Client: Which surface of the target does this nanobody cover?

Consultant: The target is a bacterial DUF2200 domain-containing protein. The modelled site spans its N-terminal segment, neighbouring helices and a loop from further along the chain. All structures and changes in binding discussed here come from computation, not measurement.

Client: Here is the target sequence: MRQSVFDMKFAKIYPALVQKAERKGRIRAEVDEITAWLTGYSFTQIEEALSSDITYGDFLSNAPAYNSRAELIKGKVCGVQVETIEDPLMKRVRQLDKLVDELAKGKSLEEIKR

And here is the starting nanobody: QVQLVESGGGMVQPGGSLRLSCAASGFTISNYNMSWVRRAPGKGPEWVSTILGEYGVASYADSVKGRFTISRDNAKNTLYLQMNSLKPEDTALYYCATSSPFYITGYLHWGQGTQVTVSS

Predicted complex (target, then binder):
């Protein structure tokens, strides 16, 4: 059986992203803010997703107003140049990873939100 | 040169525990999804567990859930499998394997394996 990160539950993946940021002195609310900016989900919708069984893939593909400025997210995360990713859903995964990485590296919310 | 070297196998009674190690060189394990795969006598490879490189999130085959724990030490570039409550059905050659960051399967590199034998 072929499994992918898209099939993992959002509730398992998202806390790991929050932890990345918290290890560098940032807070959950900041991760929620960049996630909301990127996807169009409200903070309430993110909380609802965390309480559900939806997959990470469904969370990203069903984003109500995915930000067109996400195309300005460039650079490396986890060894991959985000702008070179062809698969749209894989690109969304790495776009969020990149924003969380920038948050963890000390960038301001204003700088992160292109 | 990519290299994966498994160790920690051996003979154990049912109900016992073992901890397997996989020392990786030539690449950084946190950039890849790392898996344990086992091959029982006369059977093909069976996926056991994966830890996602970028997230550190673990997943397990139903047959081992609650008994096995995958973990890693990124500073030592080493993958682990803690095996508790071992059963005769867990007898197999255990391999450490890598896959791309987006997939849990589709293994790129394998170790030589370490033998685990569970018998009374």
């Amino acid at each position: 059986m072929r499994q992918s990160v898209f099939d993992m539950k959002f509730a398992k993946i998202y806390p790991a992203l929050v932890q990345k940021a918290e290890r560098k002195g940032r807070i959950r609310a900041e991760v929620d803010e960049i996630t909301a900016w990127l996807t169009g989900y409200s903070f309430t919708q993110i909380e609802e997703a965390l309480s559900s069984d939806i997959t990470y893939g469904d969370f990203l593909s069903n984003a109500p107003a995915y930000n067109s400025r996400a195309e300005l997210i460039k650079g490396k995360v986890c060894g991959v140049q985000v702008e070179t990713i062809e698969d749209p859903l894989m690109k969304r995964v790495r776009q969020l990873d990149k924003l969380v990485d920038e948050l963890a590296k000390g960038k301001s919310l204003e700088e992160i939100k292109r | 040169q990519v290299q994966l070297v498994e160790s920690g196998g051996g003979m154990v009674q049912p109900g016992g525990s073992l901890r397997l190690s996989c020392a990786a060189s030539g690449f950084t394990i946190s950039n890849y999804n790392m898996s344990w795969v086992r091959r029982a006598p006369g059977k093909g490879p069976e996926w056991v567990s994966t830890i996602l490189g970028e997230y550190g999130v673990a997943s397990y085959a139903d047959s081992v859930k609650g008994r096995f724990t995958i973990s890693r030490d990124n500073a030592k570039n080493t993958l682990y499998l803690q095996m508790n409550s071992l059963k005769p059905e867990d007898t197999a050659l255990y391999y450490c394997a890598t896959s791309s960051p987006f997939y849990i399967t589709g293994y790129l590199h394998w170790g030589q394996g370490t033998q685990v034998t569970v018998s009374s």

Consultant: Numbering runs sequentially along each chain, without an antibody scheme. Each trial makes one substitution in the parent, meaning the best design so far.

Client: Is aspartate in place of Gly106, in CDR3, likely to make the binder stickier toward the target?

Consultant: Yes, likely stickier. The starting design has no reliably predicted binding position, whereas this variant settles with Asp106 in a salt bridge to the target's Arg2. Glycine has no side chain to offer, so the charge pair plausibly helps anchor the loop. This becomes the parent.

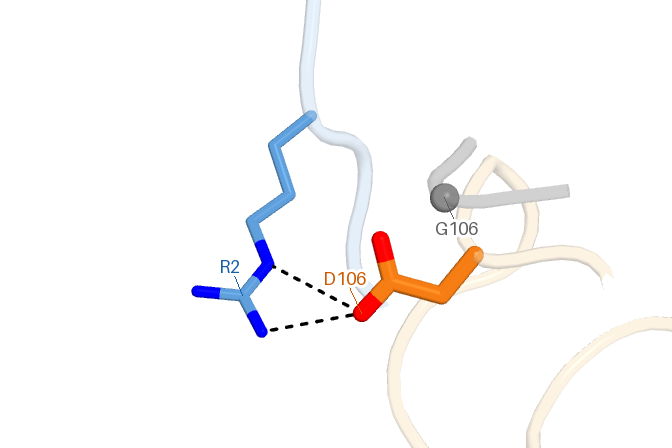
Aspartate in place of Gly106, with target Arg2; close-ups show the old side chain in gray, the new in orange and target residues in blue. Dashes in these pictures mark polar contacts in a single prediction; only those that persist from model to model count as bonds in the text.

Client: Sort aspartate in place of Asn31, in CDR1, into one of three bins: stronger binder, weaker binder or no change.

Consultant: Essentially no change is predicted. Asn31 only grazes the target's Cys78 and Gly79. The similarly sized aspartate forms a hydrogen bond with Gly79, but between backbones and with no evident benefit. The parent keeps Asn31.

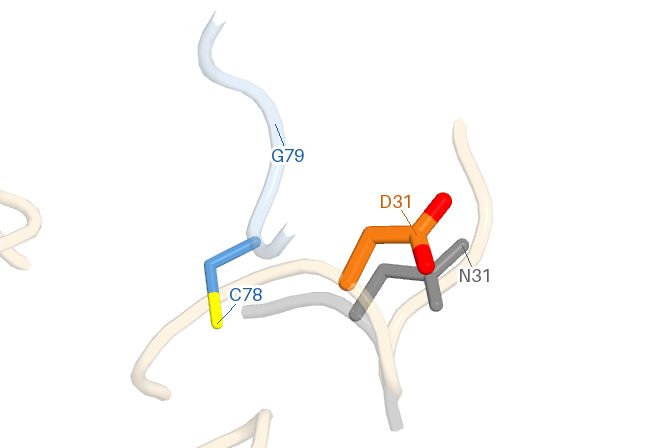
Aspartate in place of Asn31, with target Cys78 and Gly79.

Client: How would you characterise the impact of glutamate in place of Leu52, in CDR2, on the bound state?

Consultant: It is predicted to be greatly destabilised. Leu52 rests against the target's Met8, and with glutamate the binder has no dependable placement. Burying a charge against a greasy methionine is probably too costly, so leucine stays.

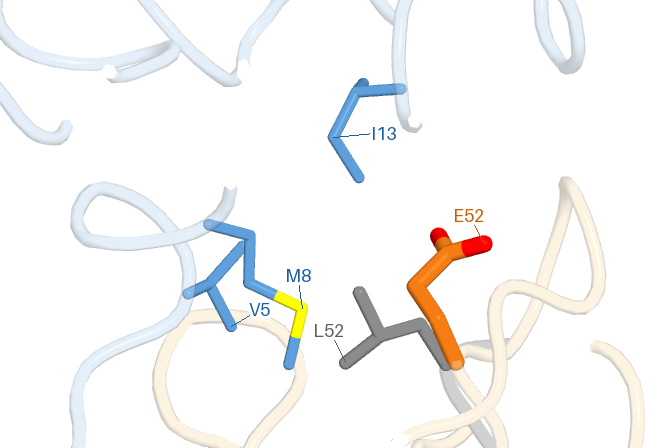
Glutamate in place of Leu52, overlaid on the parent's pose, with target Val5, Met8 and Ile13.

Client: Hypothetically, would tyrosine in place of Glu54, in CDR2, make binding worse or better?

Consultant: Far better, by prediction. Glu54 forms a salt bridge with the target's Lys20 and contacts Val77 and Cys78, but lies near the like-charged Asp101. Tyrosine lies against Leu17, Lys20, Val77, Cys78 and Asp97, hydrogen bonds to the backbone of Asp97, and bonds to Lys20 through its own backbone.

Elsewhere, binder Val57 and Phe102 gain contacts with target Met8 and Phe6 respectively, while binder Pro101 loses its contacts with Val80 and Arg94. Broader packing and relief of repulsion seem to outweigh the lost salt bridge. Tyr54 joins Asp106 in the parent.

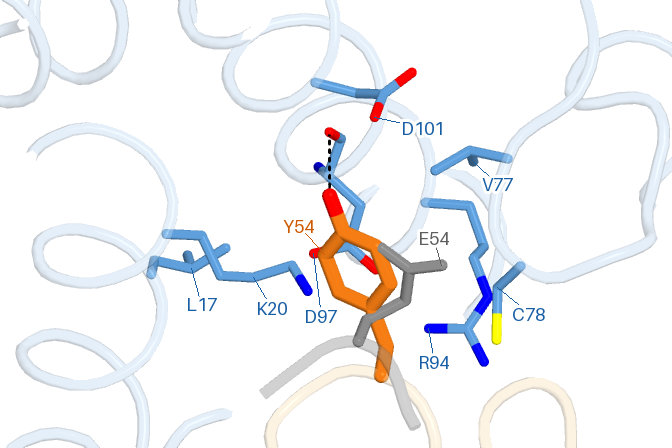
Tyrosine in place of Glu54, with target residues including Leu17, Lys20, Val77, Cys78, Asp97 and Asp101.

Client: I'm deciding whether to order the variant with glutamate in place of Asn31. Does it bind better or worse than the parent?

Consultant: Worse; predicted binding drops. In this parent Asn31 sits against the target's Cys78, while the longer glutamate finds no lasting contact. Gains by binder Tyr55 and Pro101 do not compensate.

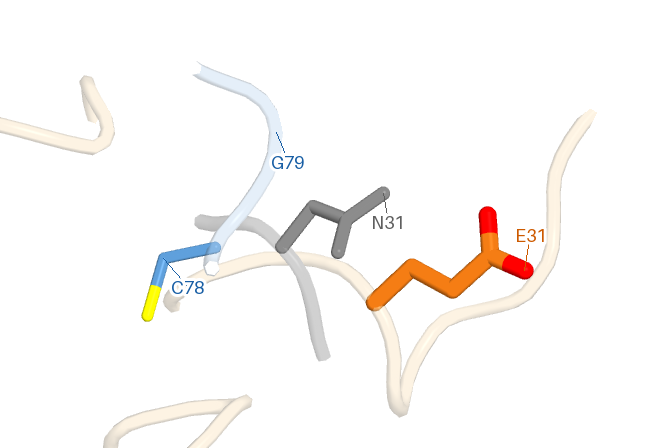
Glutamate in place of Asn31, with target Cys78 and Gly79.

Client: Is arginine in place of Tyr103, in CDR3, likely to make the binder stickier?

Consultant: No, likely much less sticky. Tyr103 lies against the target's Arg2 and Ser4, whereas arginine only brushes Arg2, perhaps because their charges repel. The neighbours suffer too: binder Phe102 loses its backbone hydrogen bond with Val5 and its contact with Phe6, and Thr105 its bond to Gln3.

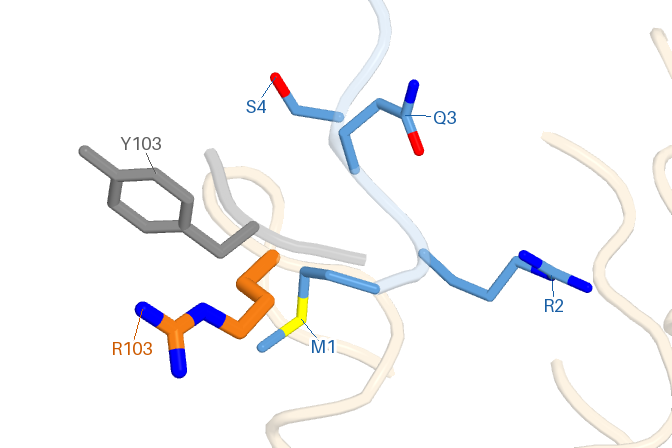
Arginine in place of Tyr103, with target Met1, Arg2, Gln3 and Ser4.

Client: Which bin takes serine in place of Ile104, in CDR3: stronger, weaker or no change?

Consultant: Weaker binder, as modelled. Ile104 both presses against the target's Gln3 and pairs with its backbone; serine hardly reaches it. Binder Phe102, Tyr103 and Thr105 also lose contacts along the target's N-terminus. Branched isoleucine may hold the loop in the extended shape that backbone pairing needs.

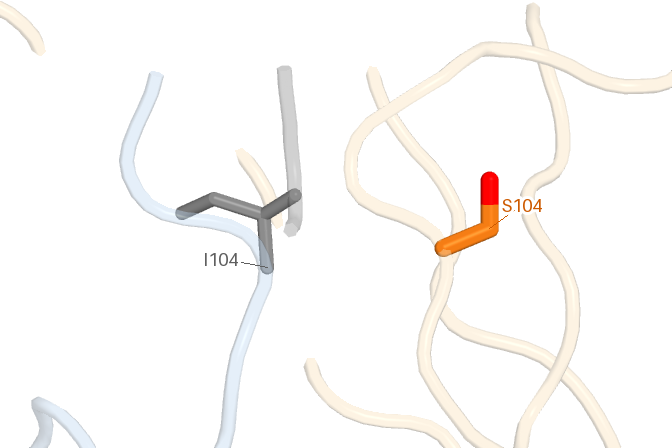
Serine in place of Ile104, with the parent overlaid on the variant's pose and no target residue near enough to draw.

Client: What does glutamate in place of Val57, in CDR2, do to the bound state?

Consultant: It is expected to destabilise it severely. Valine nestles among the target's Met8, Lys12 and Ile13, and the variant has no trustworthy bound arrangement. Despite the lysine's charge, this patch appears to behave mainly as a hydrophobic surface.

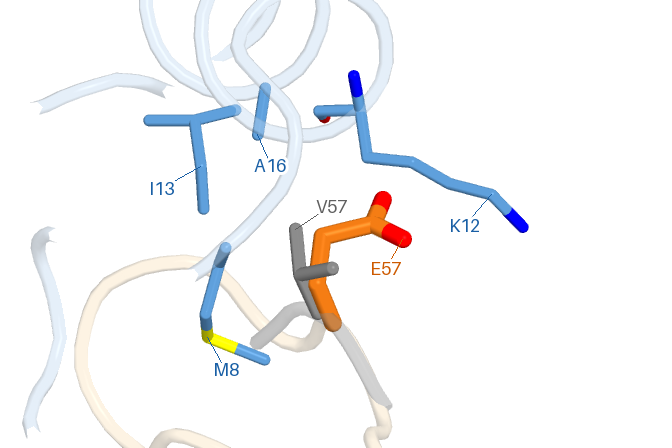
Glutamate in place of Val57, with target Met8, Lys12, Ile13 and Ala16.

Client: Would glutamine in place of Asp106 make binding worse or better?

Consultant: Worse, the prediction says. Neutral glutamine gives up the salt bridge to the target's Arg2 without finding another partner, and binder Thr105 stops packing against Gln3. This trial supports the idea that negative charge matters here.

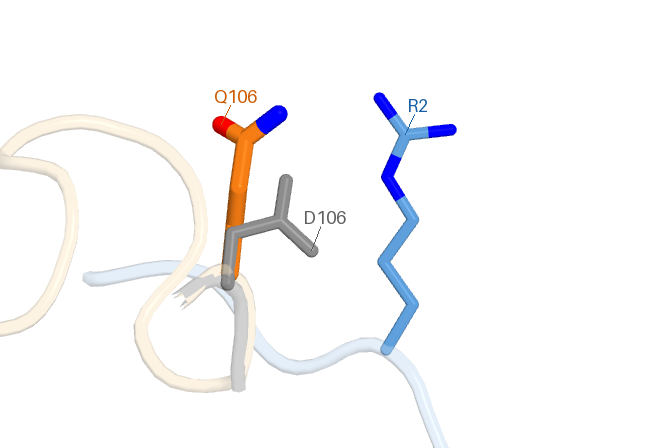
Glutamine in place of Asp106, with target Arg2.

Client: If I order valine in place of Asn33, in CDR1, should I expect better or worse binding?

Consultant: Much worse; computed binding drops sharply. Asn33 only skims the target's Val5, and valine makes no persistent contact, which hardly explains so large a fall. The effect may be indirect: despite gains elsewhere, binder Trp47 and Thr105 lose packing with Gln3, and Tyr54 loses its bond to Lys20.

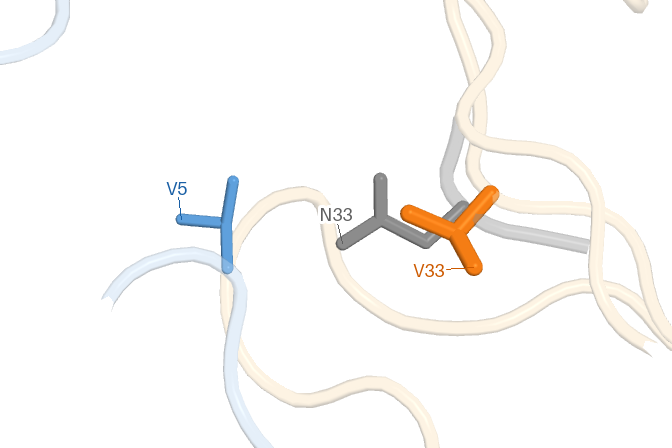
Valine in place of Asn33, with target Val5.

Client: Is isoleucine in place of Asn33 likely to make it stickier?

Consultant: No, likely less sticky. Isoleucine skims the target's Val5 just as asparagine does. Binder Pro101 gains a bond to Arg94, but Val57 loses Met8 and Thr105 loses Gln3. Both branched hydrophobic replacements fare poorly, suggesting that asparagine helps arrange the surrounding loops.

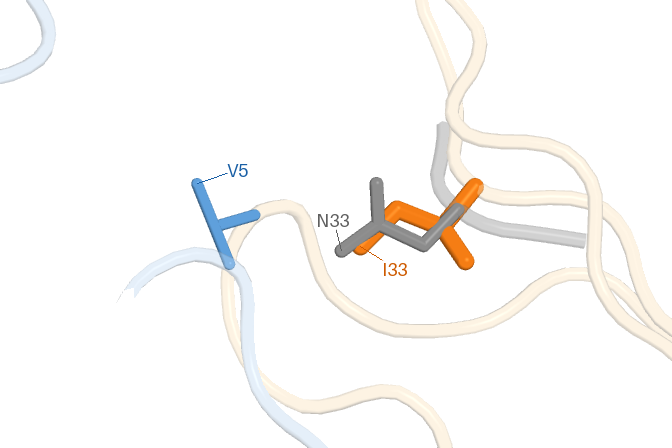
Isoleucine in place of Asn33, with target Val5.

Client: How would you sort phenylalanine in place of Val57: stronger, weaker or no change?

Consultant: Weaker binder, by prediction. The ring keeps valine's contacts and adds the target's Ala16, and binder Tyr55 and Pro101 gain contacts too. However, Tyr54 loses its bond to the target's Lys20. The extra bulk may displace CDR2, so more contact need not mean a better fit.

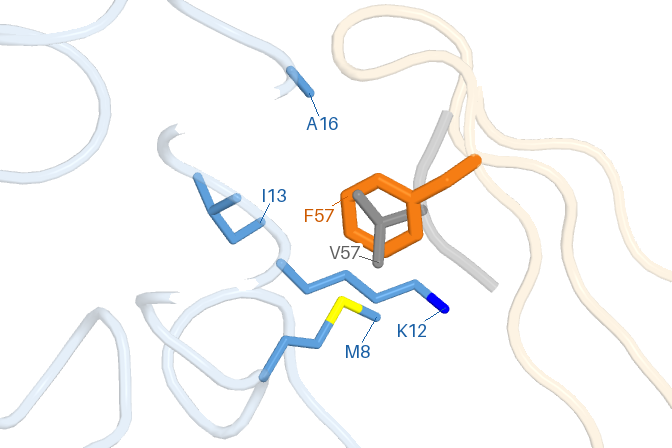
Phenylalanine in place of Val57, with target Met8, Lys12, Ile13 and Ala16.

Client: How does lysine in place of Asn31 affect the bound state?

Consultant: The modelled bound state is destabilised. Lysine loses the contact with the target's Cys78, and binder Val57 leaves Met8, although other contacts appear. Long side chains of either charge do worse here while aspartate is tolerated, so size probably matters more than charge.

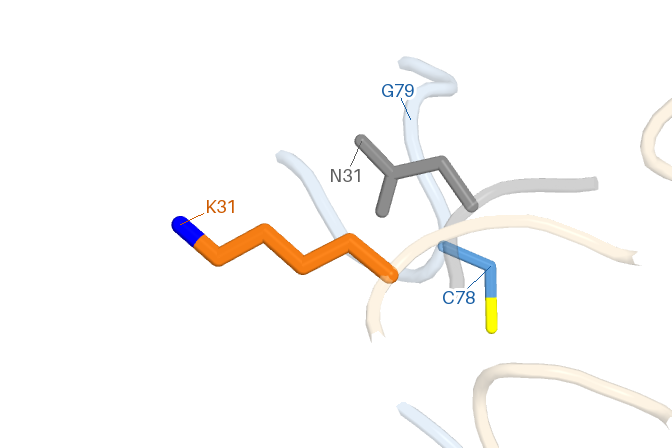
Lysine in place of Asn31, with target Cys78 and Gly79.

Client: Hypothetically, would isoleucine in place of Tyr55, in CDR2, be worse or better for binding?

Consultant: Far worse, as computed. Tyr55 touches the target's Ile13, Leu17 and Asp97 and hydrogen bonds to Asp97. Isoleucine keeps the hydrophobic contacts and adds Ala16, but loses Asp97 entirely, while binder Tyr54 picks up Asp101. Tyrosine's reach and hydroxyl seem to suit this mixed greasy and polar patch.

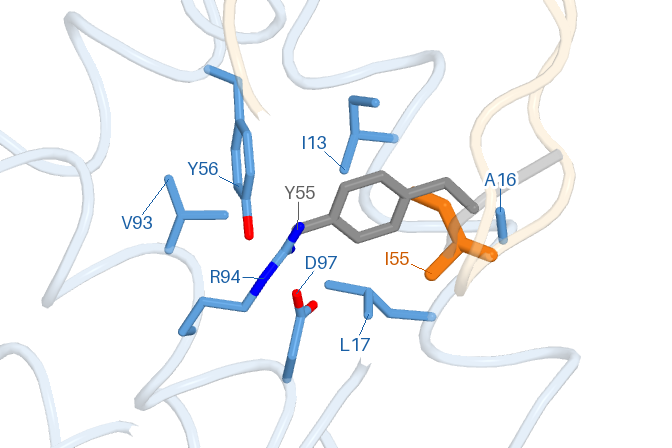
Isoleucine in place of Tyr55, with target residues including Ile13, Ala16, Leu17 and Asp97.

Client: I'm considering ordering valine in place of Thr105, in CDR3. Is it better or worse than the parent?

Consultant: Far worse; predicted binding falls steeply. Threonine rests on the target's Gln3 and hydrogen bonds to its backbone. Valine, similar in shape but without the hydroxyl, contacts Met1 and Arg2 instead, and binder Phe102 loses its hold on Val5 and Phe6. That hydroxyl probably keeps the loop aligned.

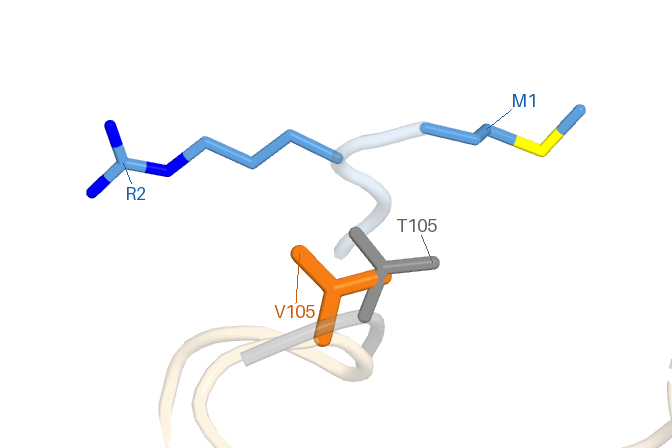
Valine in place of Thr105, with target Met1 and Arg2 and the parent overlaid on the variant's pose.

Client: Is aspartate in place of Ser100, in CDR3, likely to make the binder stickier?

Consultant: Yes, likely stickier. Neither residue contacts the target consistently, so the contacts do not explain the gain. Asp100 is carried into the parent alongside Tyr54 and Asp106.

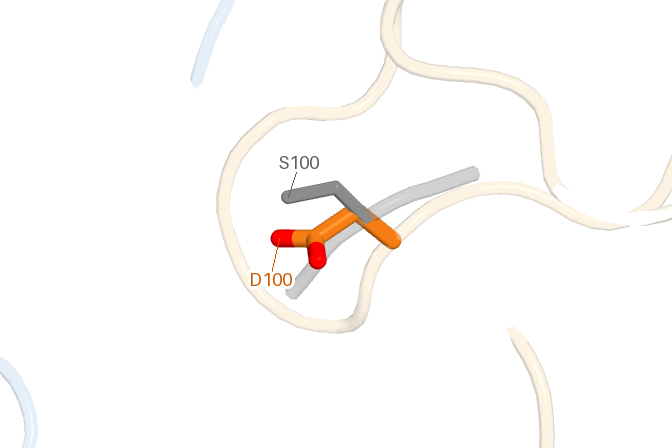
Aspartate in place of Ser100, with no target residue near enough to draw.

Client: Where does isoleucine in place of Val57 belong: stronger, weaker or no change?

Consultant: No appreciable change is expected. Isoleucine keeps the target's Met8, Lys12 and Ile13 and reaches Ala16, while binder Asn31 and Tyr103 gain contacts with Cys78 and Phe6 respectively. The patch seems to tolerate a slightly larger aliphatic group without rewarding it. Val57 stays.

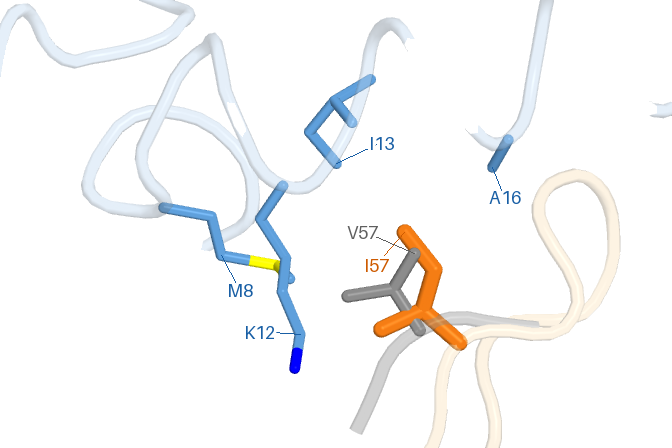
Isoleucine in place of Val57, with target Met8, Lys12, Ile13 and Ala16.

Client: Which design ranks highest overall?

Consultant: The one combining Tyr54, Asp100 and Asp106. It ranks far above the start and has a confidently predicted interface. Its sequence is: QVQLVESGGGMVQPGGSLRLSCAASGFTISNYNMSWVRRAPGKGPEWVSTILGYYGVASYADSVKGRFTISRDNAKNTLYLQMNSLKPEDTALYYCATSDPFYITDYLHWGQGTQVTVSS

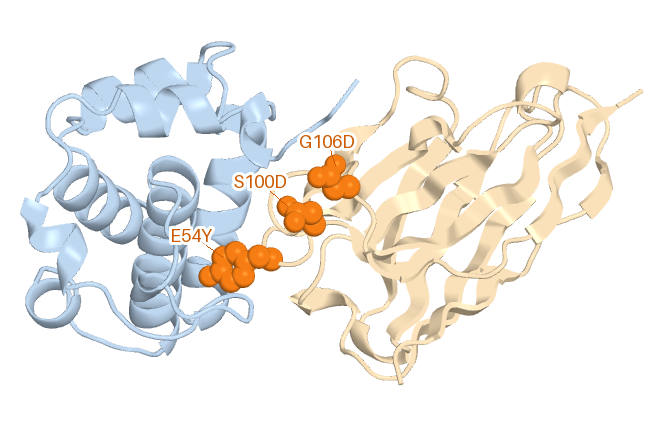
The final complex, with the target in pale blue, the binder in pale orange and side chains that differ from the start as orange spheres.

Client: So what does this target want from a binder?

Consultant: The predictions favor a CDR3 that follows the target's N-terminus. Binder Phe102 and Ile104 pair with the backbone of Val5 and Gln3, and the phenylalanine also meets Phe6, Met90, Val93 and Arg94. That arrangement does best with an aromatic ring at 103, isoleucine at 104, threonine's hydroxyl at 105 and an acid at 106 facing the target's Arg2. Aspartate is also favored at 100, for unclear reasons.

In CDR2, they favor tyrosines at 54 and 55, which combine packing with hydrogen bonds to the target's Asp97, and modest aliphatic side chains at 52 and 57 around its Met8. They disfavor acids at those two hydrophobic positions, a bulky ring at 57, arginine at 103, long charged side chains at 31 and branched hydrophobic ones at 33.